The surface covered by the nanobody was made largely of loops. One loop presented a valine, and another displayed a phenylalanine beside a tyrosine before running into a helical stretch bearing threonine and glutamate. This patch belonged to a bacterial protein of flavodoxin reductase (ferredoxin-NADPH reductase) family 1, possibly represented here by a single domain. All structures and binding changes described here were computed from modelled interfaces, and none was measured.

The target sequence: MDHVLSTARAQGWPEDRLHYEFFGTVVVKTDQDQSFRVKLASSGRIILVPQEKTVVQALAAAGVEVPTSCEQGVCGTCLTRVLEGEPDHKDFYLTTAEQAANDQFMPCCSRSKSPMLVLDL

The starting nanobody: EVQLVESGGGVVQPGGSLRLSCAASGSIGLIARSAWYRQAPGKQRELVALIREDDLTLSADSVKGRFTISRVNAKDTVYLQMNSLRPEDTALYYCYMRILRGGLSYEYWGQGTLVTVSS

Here is the predicted structure of the unmutated complex.
């Protein structure tokens, strides 16, 4: 019985929620990005994601391909399951509730709040 | 089944304005994400603007300051206000929605509405 107590942490309205009146810009602070590691569940490989590379780019440099299309966090093609860790979501594809569940993320644009993410790759 | 119906396209002079609308029909769930894409002749489809369920938006650099995406939840409708239109905005404009229903995610596309900017 799958319940449902985890939902008691309702996603309350943020105190500083913004309504965009300035056209089309979502302001996301990315100058705080840090390097972190990803672990591939299938092989146990650990890959460093440096500050200047996306997760997709770091995986590609290590010979691991993830499907992509837009690479801007808007199309969902790169969506990847997260088995452990806490992503830093920067996509425009998932709802806020889906992001809060932390069981998937978009490696083309999103990063990590934890020092490691374990990916279902 | 959900269907997306675009309207508001047409022929307009440079500097003019148009407002596109896209209404979802049928019994739908949560609209997680709405967007407008466009495809000019000989080019690939490109994202123009999107709006999330929490009203955050993103626009292509080429349309920033000129195009505004908005939505009305009670009508399951997304709009694109296009101001200061240029000839390079001429394209077939497609509505897109990602809808969550019954624990599943579905993506829908409209048929497109033509915008022609010419004198």
């Amino acid at each position: 019985m799958d319940h449902v107590l985890s939902t008691a942490r309702a996603q309350g309205w943020p105190e500083d929620r913004l309504h965009y009146e300035f056209f089309g810009t979502v302001v996301v602070k990315t100058d705080q990005d840090q390097s972190f590691r990803v672990k591939l569940a299938s092989s146990g490989r650990i890959i460093l994601v440096p500050q200047e590379k996306t997760v997709v780019q770091a995986l590609a440099a290590a010979g691991v391909e993830v499907p992509t299309s837009c690479e801007q966090g808007v199309c969902g093609t790169c969506l990847t399951r997260v088995l452990e860790g806490e992503p830093d979501h920067k996509d425009f594809y998932l709802t806020t509730a889906e992001q809060a569940a932390n069981d998937q993320f978009m490696p083309c644009c999103s990063r990590s709040k934890s020092p490691m993410l374990v990916l279902d790759l | 089944e959900v269907q997306l119906v675009e309207s508001g396209g047409g022929v307009v002079q440079p500097g003019g304005s148009l407002r596109l609308s896209c209404a979802a029909s049928g019994s739908i769930g949560l609209i997680a994400r709405s967007a407008w894409y466009r495809q000019a002749p000989g080019k690939q489809r490109e994202l123009v603007a999107l709006i999330r369920e929490d009203d955050l938006t993103l626009s292509a650099d080429s349309v920033k300051g000129r195009f505004t995406i908005s939505r009305v939840n009670a009508k399951d409708t997304v709009y694109l206000q296009m101001n200061s239109l240029r000839p390079e905005d001429t394209a077939l404009y497609y509505c897109y929605m990602r809808i969550l229903r019954g624990g599943l995610s579905y993506e829908y596309w409209g048929q497109g509405t033509l915008v022609t900017v010419s004198s």

Numbering is sequential along each chain and follows no antibody scheme. At the outset, the binder's L47 and L50 lay against target V74, and its R52 and L58 against target F92. Binder R33, R98 and E107 met target Y93, while binder E53 engaged target T95 and T96. Each variant was built on, and compared with, the best design so far, called the working design.

With R33N engineered into CDR1, the target was predicted to find the binder a tighter partner. The arginine had rested against target Y93 and hydrogen-bonded to the backbone of V74, whereas the asparagine bonded to the backbone of Y93. A short, neutral amide may have suited this stretch of main chain better than a long, charged group. The variant became the working design.

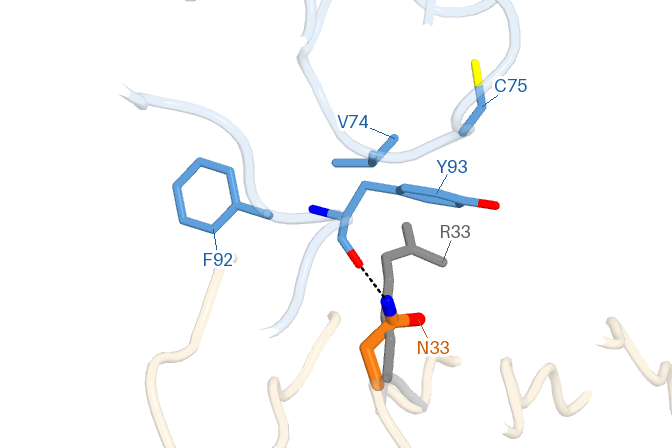
R33N beside target V74, C75, F92 and Y93, with the old side chain gray, the new one orange and target residues blue. Throughout, dashed lines are the polar contacts of just the one model drawn; the text goes by what most predictions agree on, which may be fewer bonds.

The R98M/L100I mutations in CDR3 severely compromised predicted affinity, and the variant could not be placed reliably on the target. Binder R98 had lain against target Y93, hydrogen-bonded to its side chain and backbone, and formed a salt bridge with target E98; L100 had only grazed T95 and E98. Methionine lacks arginine's charge and donors, making it the likelier culprit, although the pair was not separated.

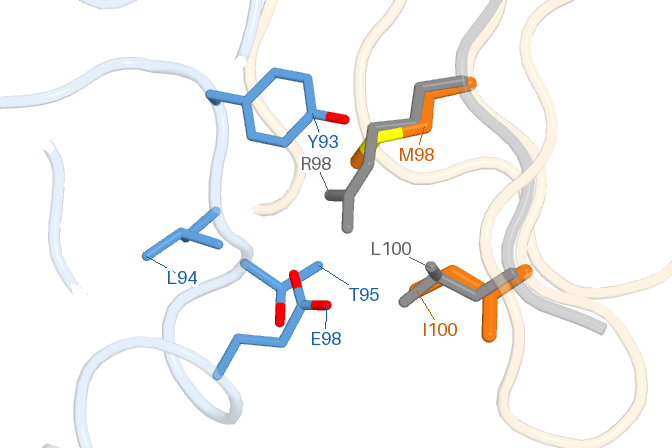
R98M/L100I superimposed on the earlier pose, near target Y93, L94, T95 and E98.

There was reason to expect that E53N/L100Y made binding much weaker. Again, no dependable binding arrangement emerged. In CDR2, E53 had touched target T95 and hydrogen-bonded to the backbone and side chain of T96. Removing its charge could have been costly, but so could the added bulk at binder position 100.

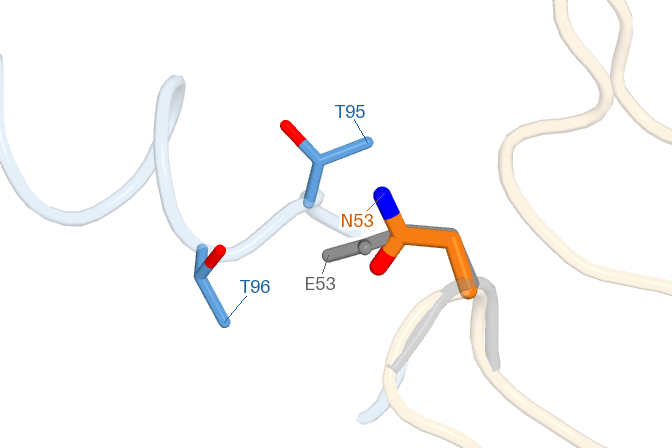
E53N superimposed on the earlier pose, near target T95 and T96.

Once L56N/Y96R was introduced, the modelled target found the binder a tighter partner. Binder Y96 in CDR3 had merely brushed target Y93, but arginine reached the backbone of V74 with a hydrogen bond. In CDR2, N56 kept little of the leucine's contact with target F92. The binder also shifted, bringing its L50 against F92 and letting its R52 bond to the backbone of target L94. Both mutations entered the working design, their individual shares unresolved by this comparison.

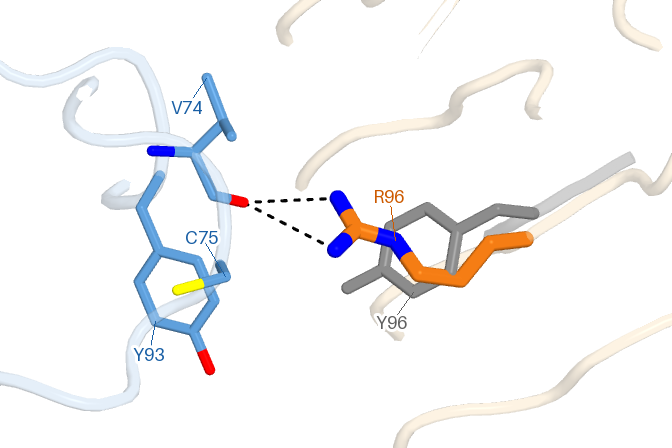
Y96R beside target V74, C75 and Y93.

The L50D/L100Y mutations sharply reduced computed affinity. Binder L50 had touched both V74 and F92 of the target, and aspartate retained only V74. Although Y100 gained a hydrogen bond to target E98, binder N33 and R98 each lost hydrogen bonding to Y93. A carboxylate was plausibly ill suited to such nonpolar neighbours, though the tyrosine may have shared the blame.

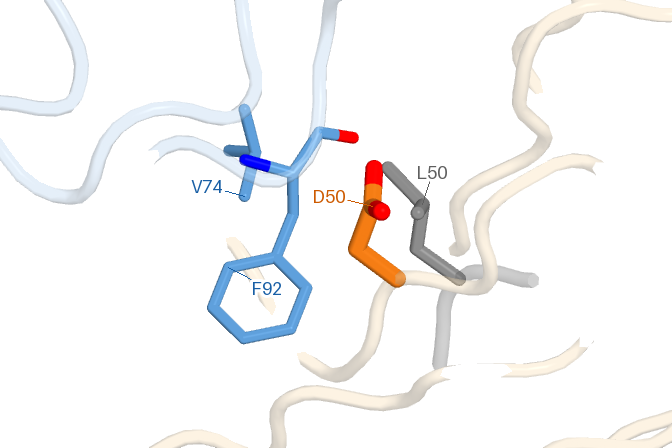
L50D beside target V74 and F92.

R98K was expected to make binding much weaker. Lysine preserved the salt bridge with target E98 and the contact with Y93, but lost arginine's hydrogen bonds to that tyrosine and its backbone. This single mutation suggested that positive charge was insufficient: the position seemed to need the flat guanidinium group, which can donate hydrogen bonds in several directions.

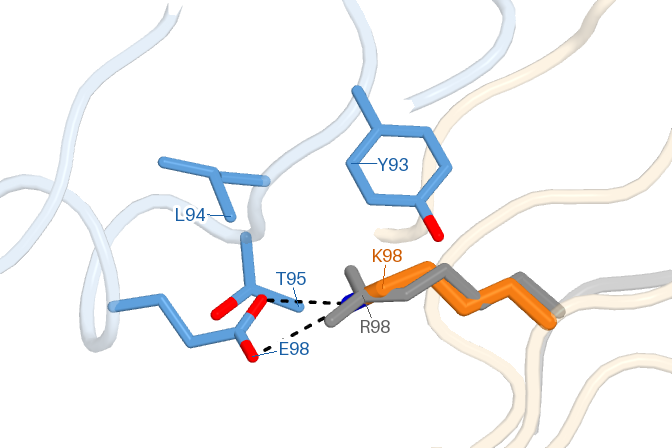
R98K beside target Y93, L94, T95 and E98.

Given R52N/R98L, the binder was predicted to be a far looser partner, and its position on the target became uncertain. Binder R52 had lain against target F92 while bonding to T96 and the backbone of L94, a span probably beyond asparagine. Leucine could supply none of R98's polar interactions. Since even lysine had been costly there, the result said little about position 52 alone.

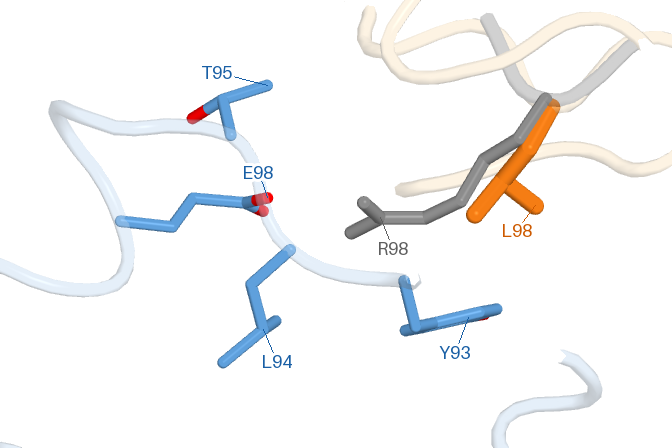
R98L superimposed on the earlier pose, near target Y93, L94, T95 and E98.

The L58Y/R96E mutations greatly compromised modelled affinity. Tyrosine at CDR2 position 58 still lay against target F92, but binder E96 lost the arginine's bond to the V74 backbone and found no lasting replacement. A carboxylate cannot donate a hydrogen bond to a backbone carbonyl, which offered one explanation without excluding a cost from the larger ring.

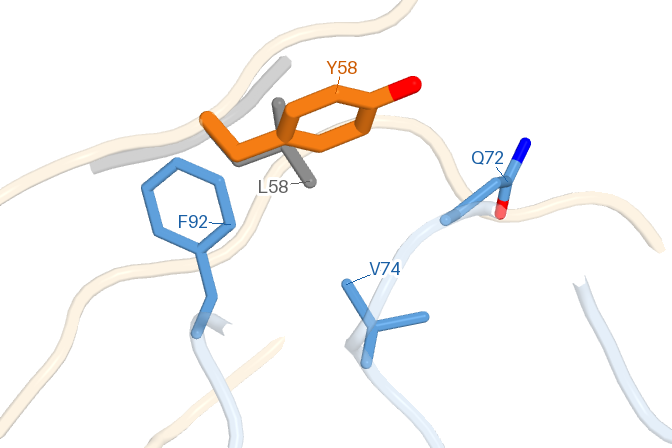
L58Y beside target Q72, V74 and F92.

There was reason to expect that E53D left binding about as strong as before. Aspartate kept the contact with target T95 and the bond to the T96 backbone, while missing the threonine's side chain. The shorter acid appeared to be an adequate substitute, but with no clear gain it was not adopted.

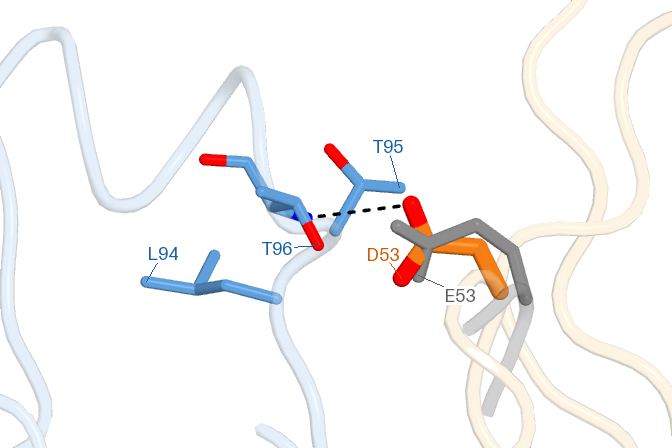
E53D beside target L94, T95 and T96.

With E53S in place, the target was predicted to find the binder a looser partner. Serine only skimmed target T95 and made none of the glutamate's bonds to T96. The binder moved, and its R52 lost the L94 backbone. Set against aspartate, this suggested that a small hydroxyl could not stand in for a carboxylate.

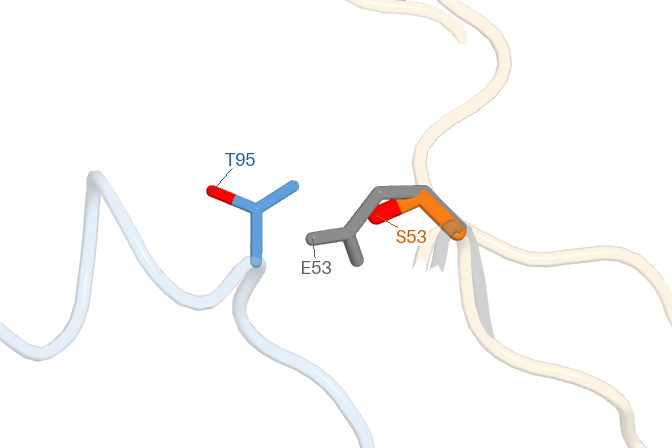
E53S near target T95, with the earlier binder superimposed on the new pose.

The L50W/R52F mutations drastically lowered predicted affinity and left no trustworthy model of the complex. Tryptophan may have been too large for the leucine's place against target V74 and F92, and phenylalanine could not reproduce the arginine's hydrogen bonds to L94 and T96. Either problem might have been enough.

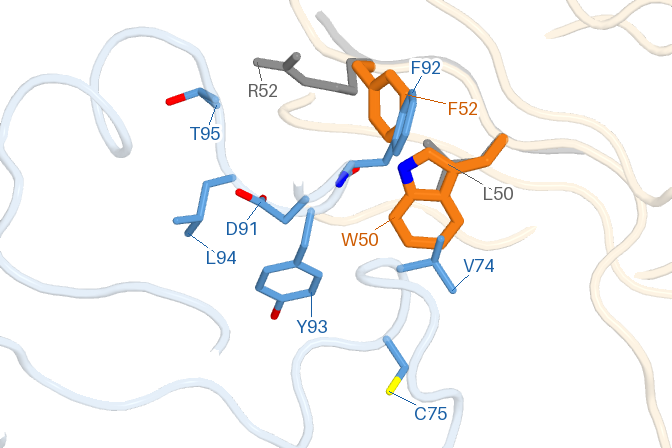
L50W/R52F superimposed on the earlier pose, near target V74, F92, Y93 and L94.

The calculations gave reason to expect that L50I/E53D made binding stronger. Isoleucine touched target V74 and F92 as leucine had, and this time aspartate bonded to both the backbone and the side chain of T96. Because E53D alone had been neutral, the gain probably came from the isoleucine's shape or from the combination. Both mutations were carried into the working design.

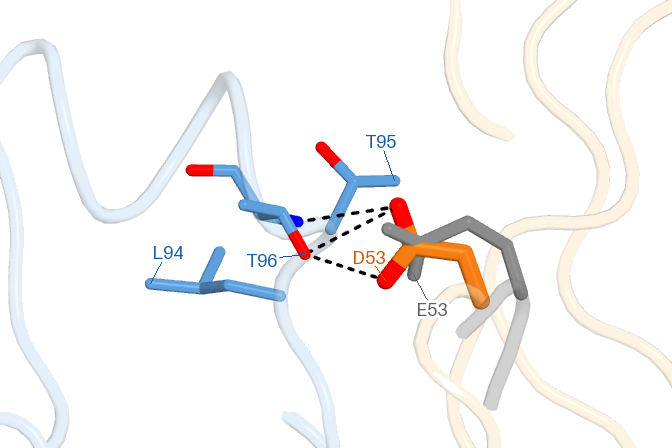
E53D, as paired with L50I, beside target L94, T95 and T96.

When R96Y restored the original tyrosine, the binder was modelled as a looser partner. The hydrogen bond to the backbone of target V74 disappeared, and the tyrosine made no persistent contact. A new bond from binder N33 to the F92 backbone did not appear to compensate. This reversion isolated the arginine's contribution and supported its part in the earlier gain from L56N/Y96R.

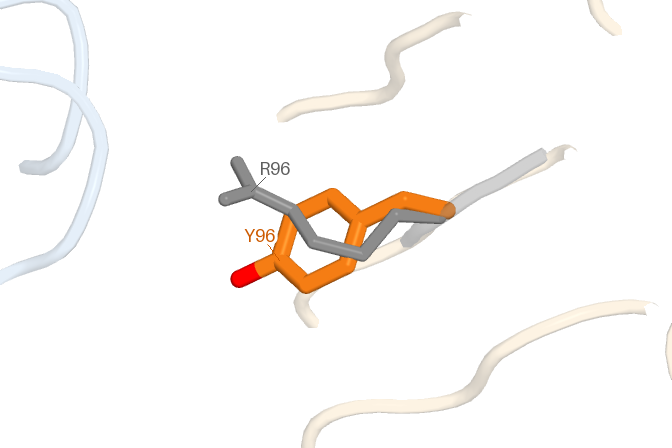
R96Y with the earlier binder superimposed on the new pose and no target residue near enough to draw.

The L58I mutation compromised predicted affinity. Both isomers lay against target F92, so the contacts did not explain the loss. Branching closer to the backbone may have altered the fit, a reminder that a swap accepted at binder position 50 need not transfer to a nearby site.

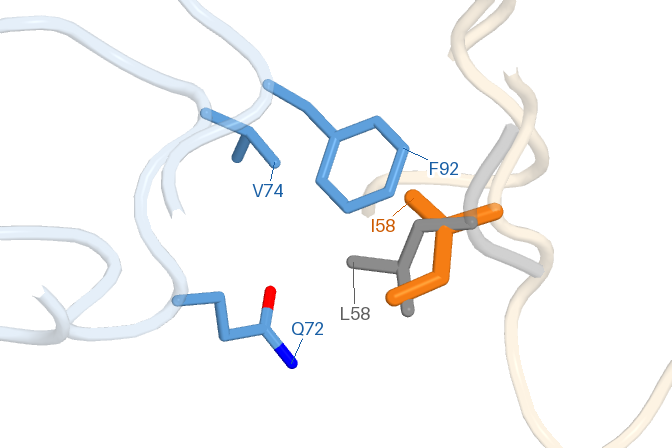
L58I beside target Q72, V74 and F92.

N33I/R52L was expected to weaken binding greatly. Binder I33 touched target Y93 but gave up the asparagine's backbone bond. Binder L52 stayed against F92 but lost the arginine's bonds to the L94 backbone, T96 and Q99. Nonpolar contact apparently could not replace this hydrogen bonding, though the cost could not be divided between the two sites.

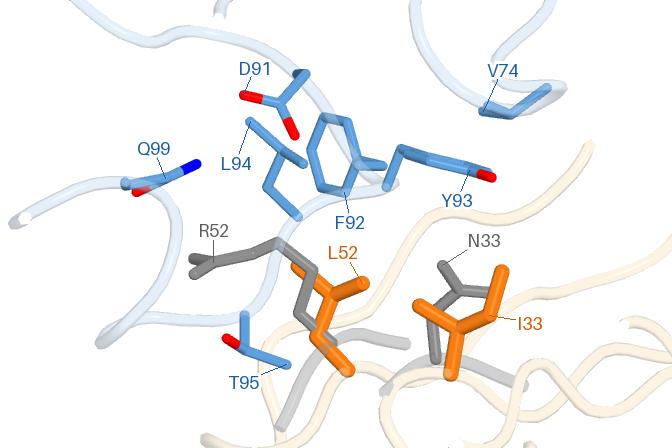
N33I/R52L beside target V74, F92, Y93, L94 and Q99.

With D53L/N56V built in, the target was predicted to find the binder a much looser partner. Leucine lost the aspartate's bonds to target T96 and scarcely reached T95, while valine made fuller contact with F92. Binder D54 picked up a bond to T96, and R52 traded the backbone of target L94 for that of D91. The missing carboxylate was a plausible cause, but both mutations may have contributed.

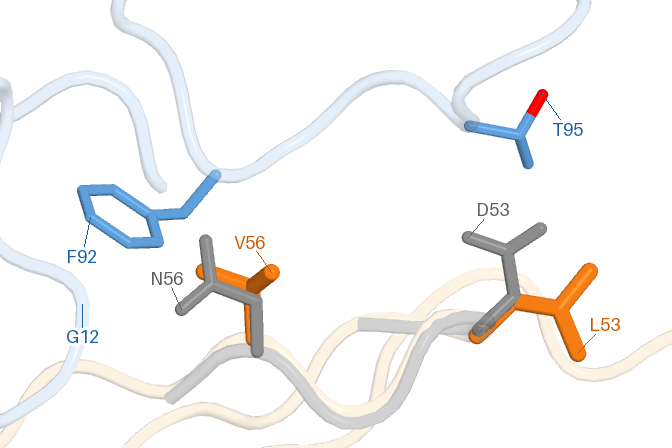
D53L/N56V near target G12, F92 and T95, with the earlier binder superimposed on the new pose.

The D53S mutation reduced computed affinity. As when it had replaced glutamate, serine made only slight contact with target T95 and no hydrogen bond to T96. The preference for an acid at this position thus held in a second background.

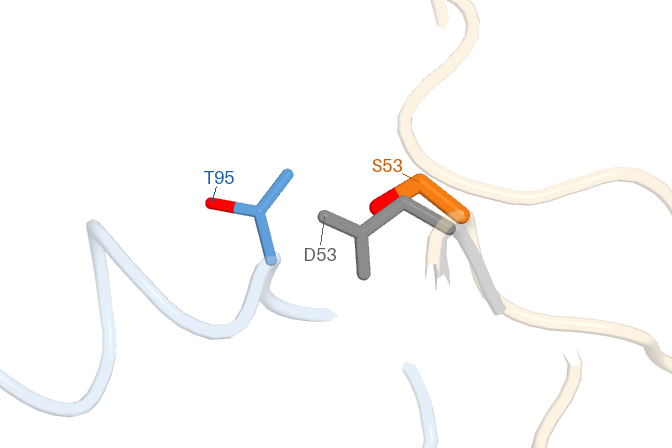
D53S near target T95, with the earlier binder superimposed on the new pose.

There was reason to expect that N56F made binding weaker. Phenylalanine lay against target F92, which asparagine had hardly touched, and binder D54 gained contact with T96. However, binder R52 lost its bonds to T96 and the L94 backbone, turning to the backbone of target D91. R52 had also favored D91 in the starting design, with leucine at 56, and in the variant with valine there. A nonpolar neighbour may therefore have drawn the arginine away from a better arrangement.

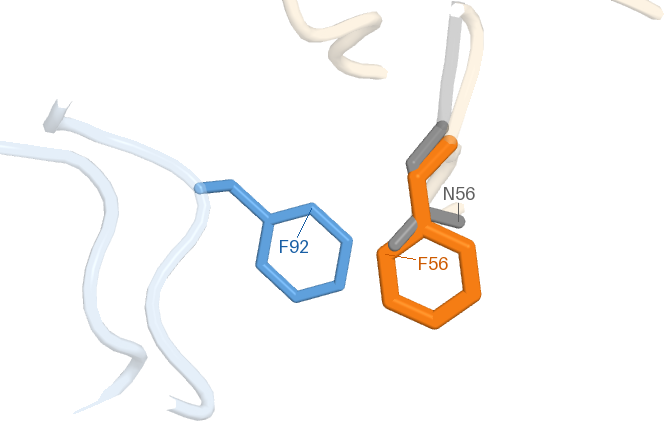
N56F beside target F92.

The best design overall carried R33N/L50I/E53D/L56N/Y96R. It was predicted to bind far better than the starting nanobody, although its interface was modelled with only moderate confidence.

Its sequence: EVQLVESGGGVVQPGGSLRLSCAASGSIGLIANSAWYRQAPGKQRELVAIIRDDDNTLSADSVKGRFTISRVNAKDTVYLQMNSLRPEDTALYYCRMRILRGGLSYEYWGQGTLVTVSS

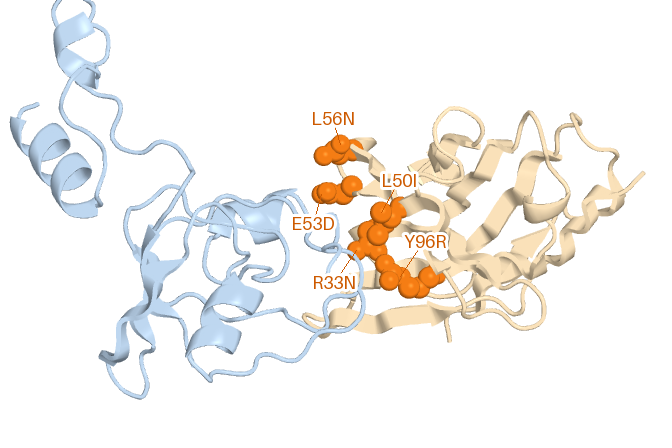
The final complex, with the target pale blue, the binder pale orange and the side chains that differ from the start as orange spheres.

For this target, the predictions favored a compact nonpolar patch accompanied by well-placed hydrogen bonds, many of them to the target's backbone. Target V74 and F92 were covered by aliphatic binder residues: isoleucine at 50, leucine at 58 and the unmutated framework L47. Among the polar positions, binder 98 called most clearly for arginine, joining target Y93 and E98. Arginine was also favored at binder 96, for the V74 backbone, and at 52, for F92, L94, T96 and Q99, although 52 was never changed alone. Binder 33 preferred asparagine against the Y93 backbone, binder 53 an acid facing T96, and binder 56 a small polar residue making little contact.

The predictions argued against replacing any of those arginines, even with lysine at 98, and against removing the acid at 53, putting isoleucine at 58 or adding hydrophobic bulk at 56. Charge or a large ring at 50 also appeared unfavorable, on the weaker evidence of paired mutations. Extra nonpolar contact was not predicted to pay where it came at the expense of hydrogen bonds.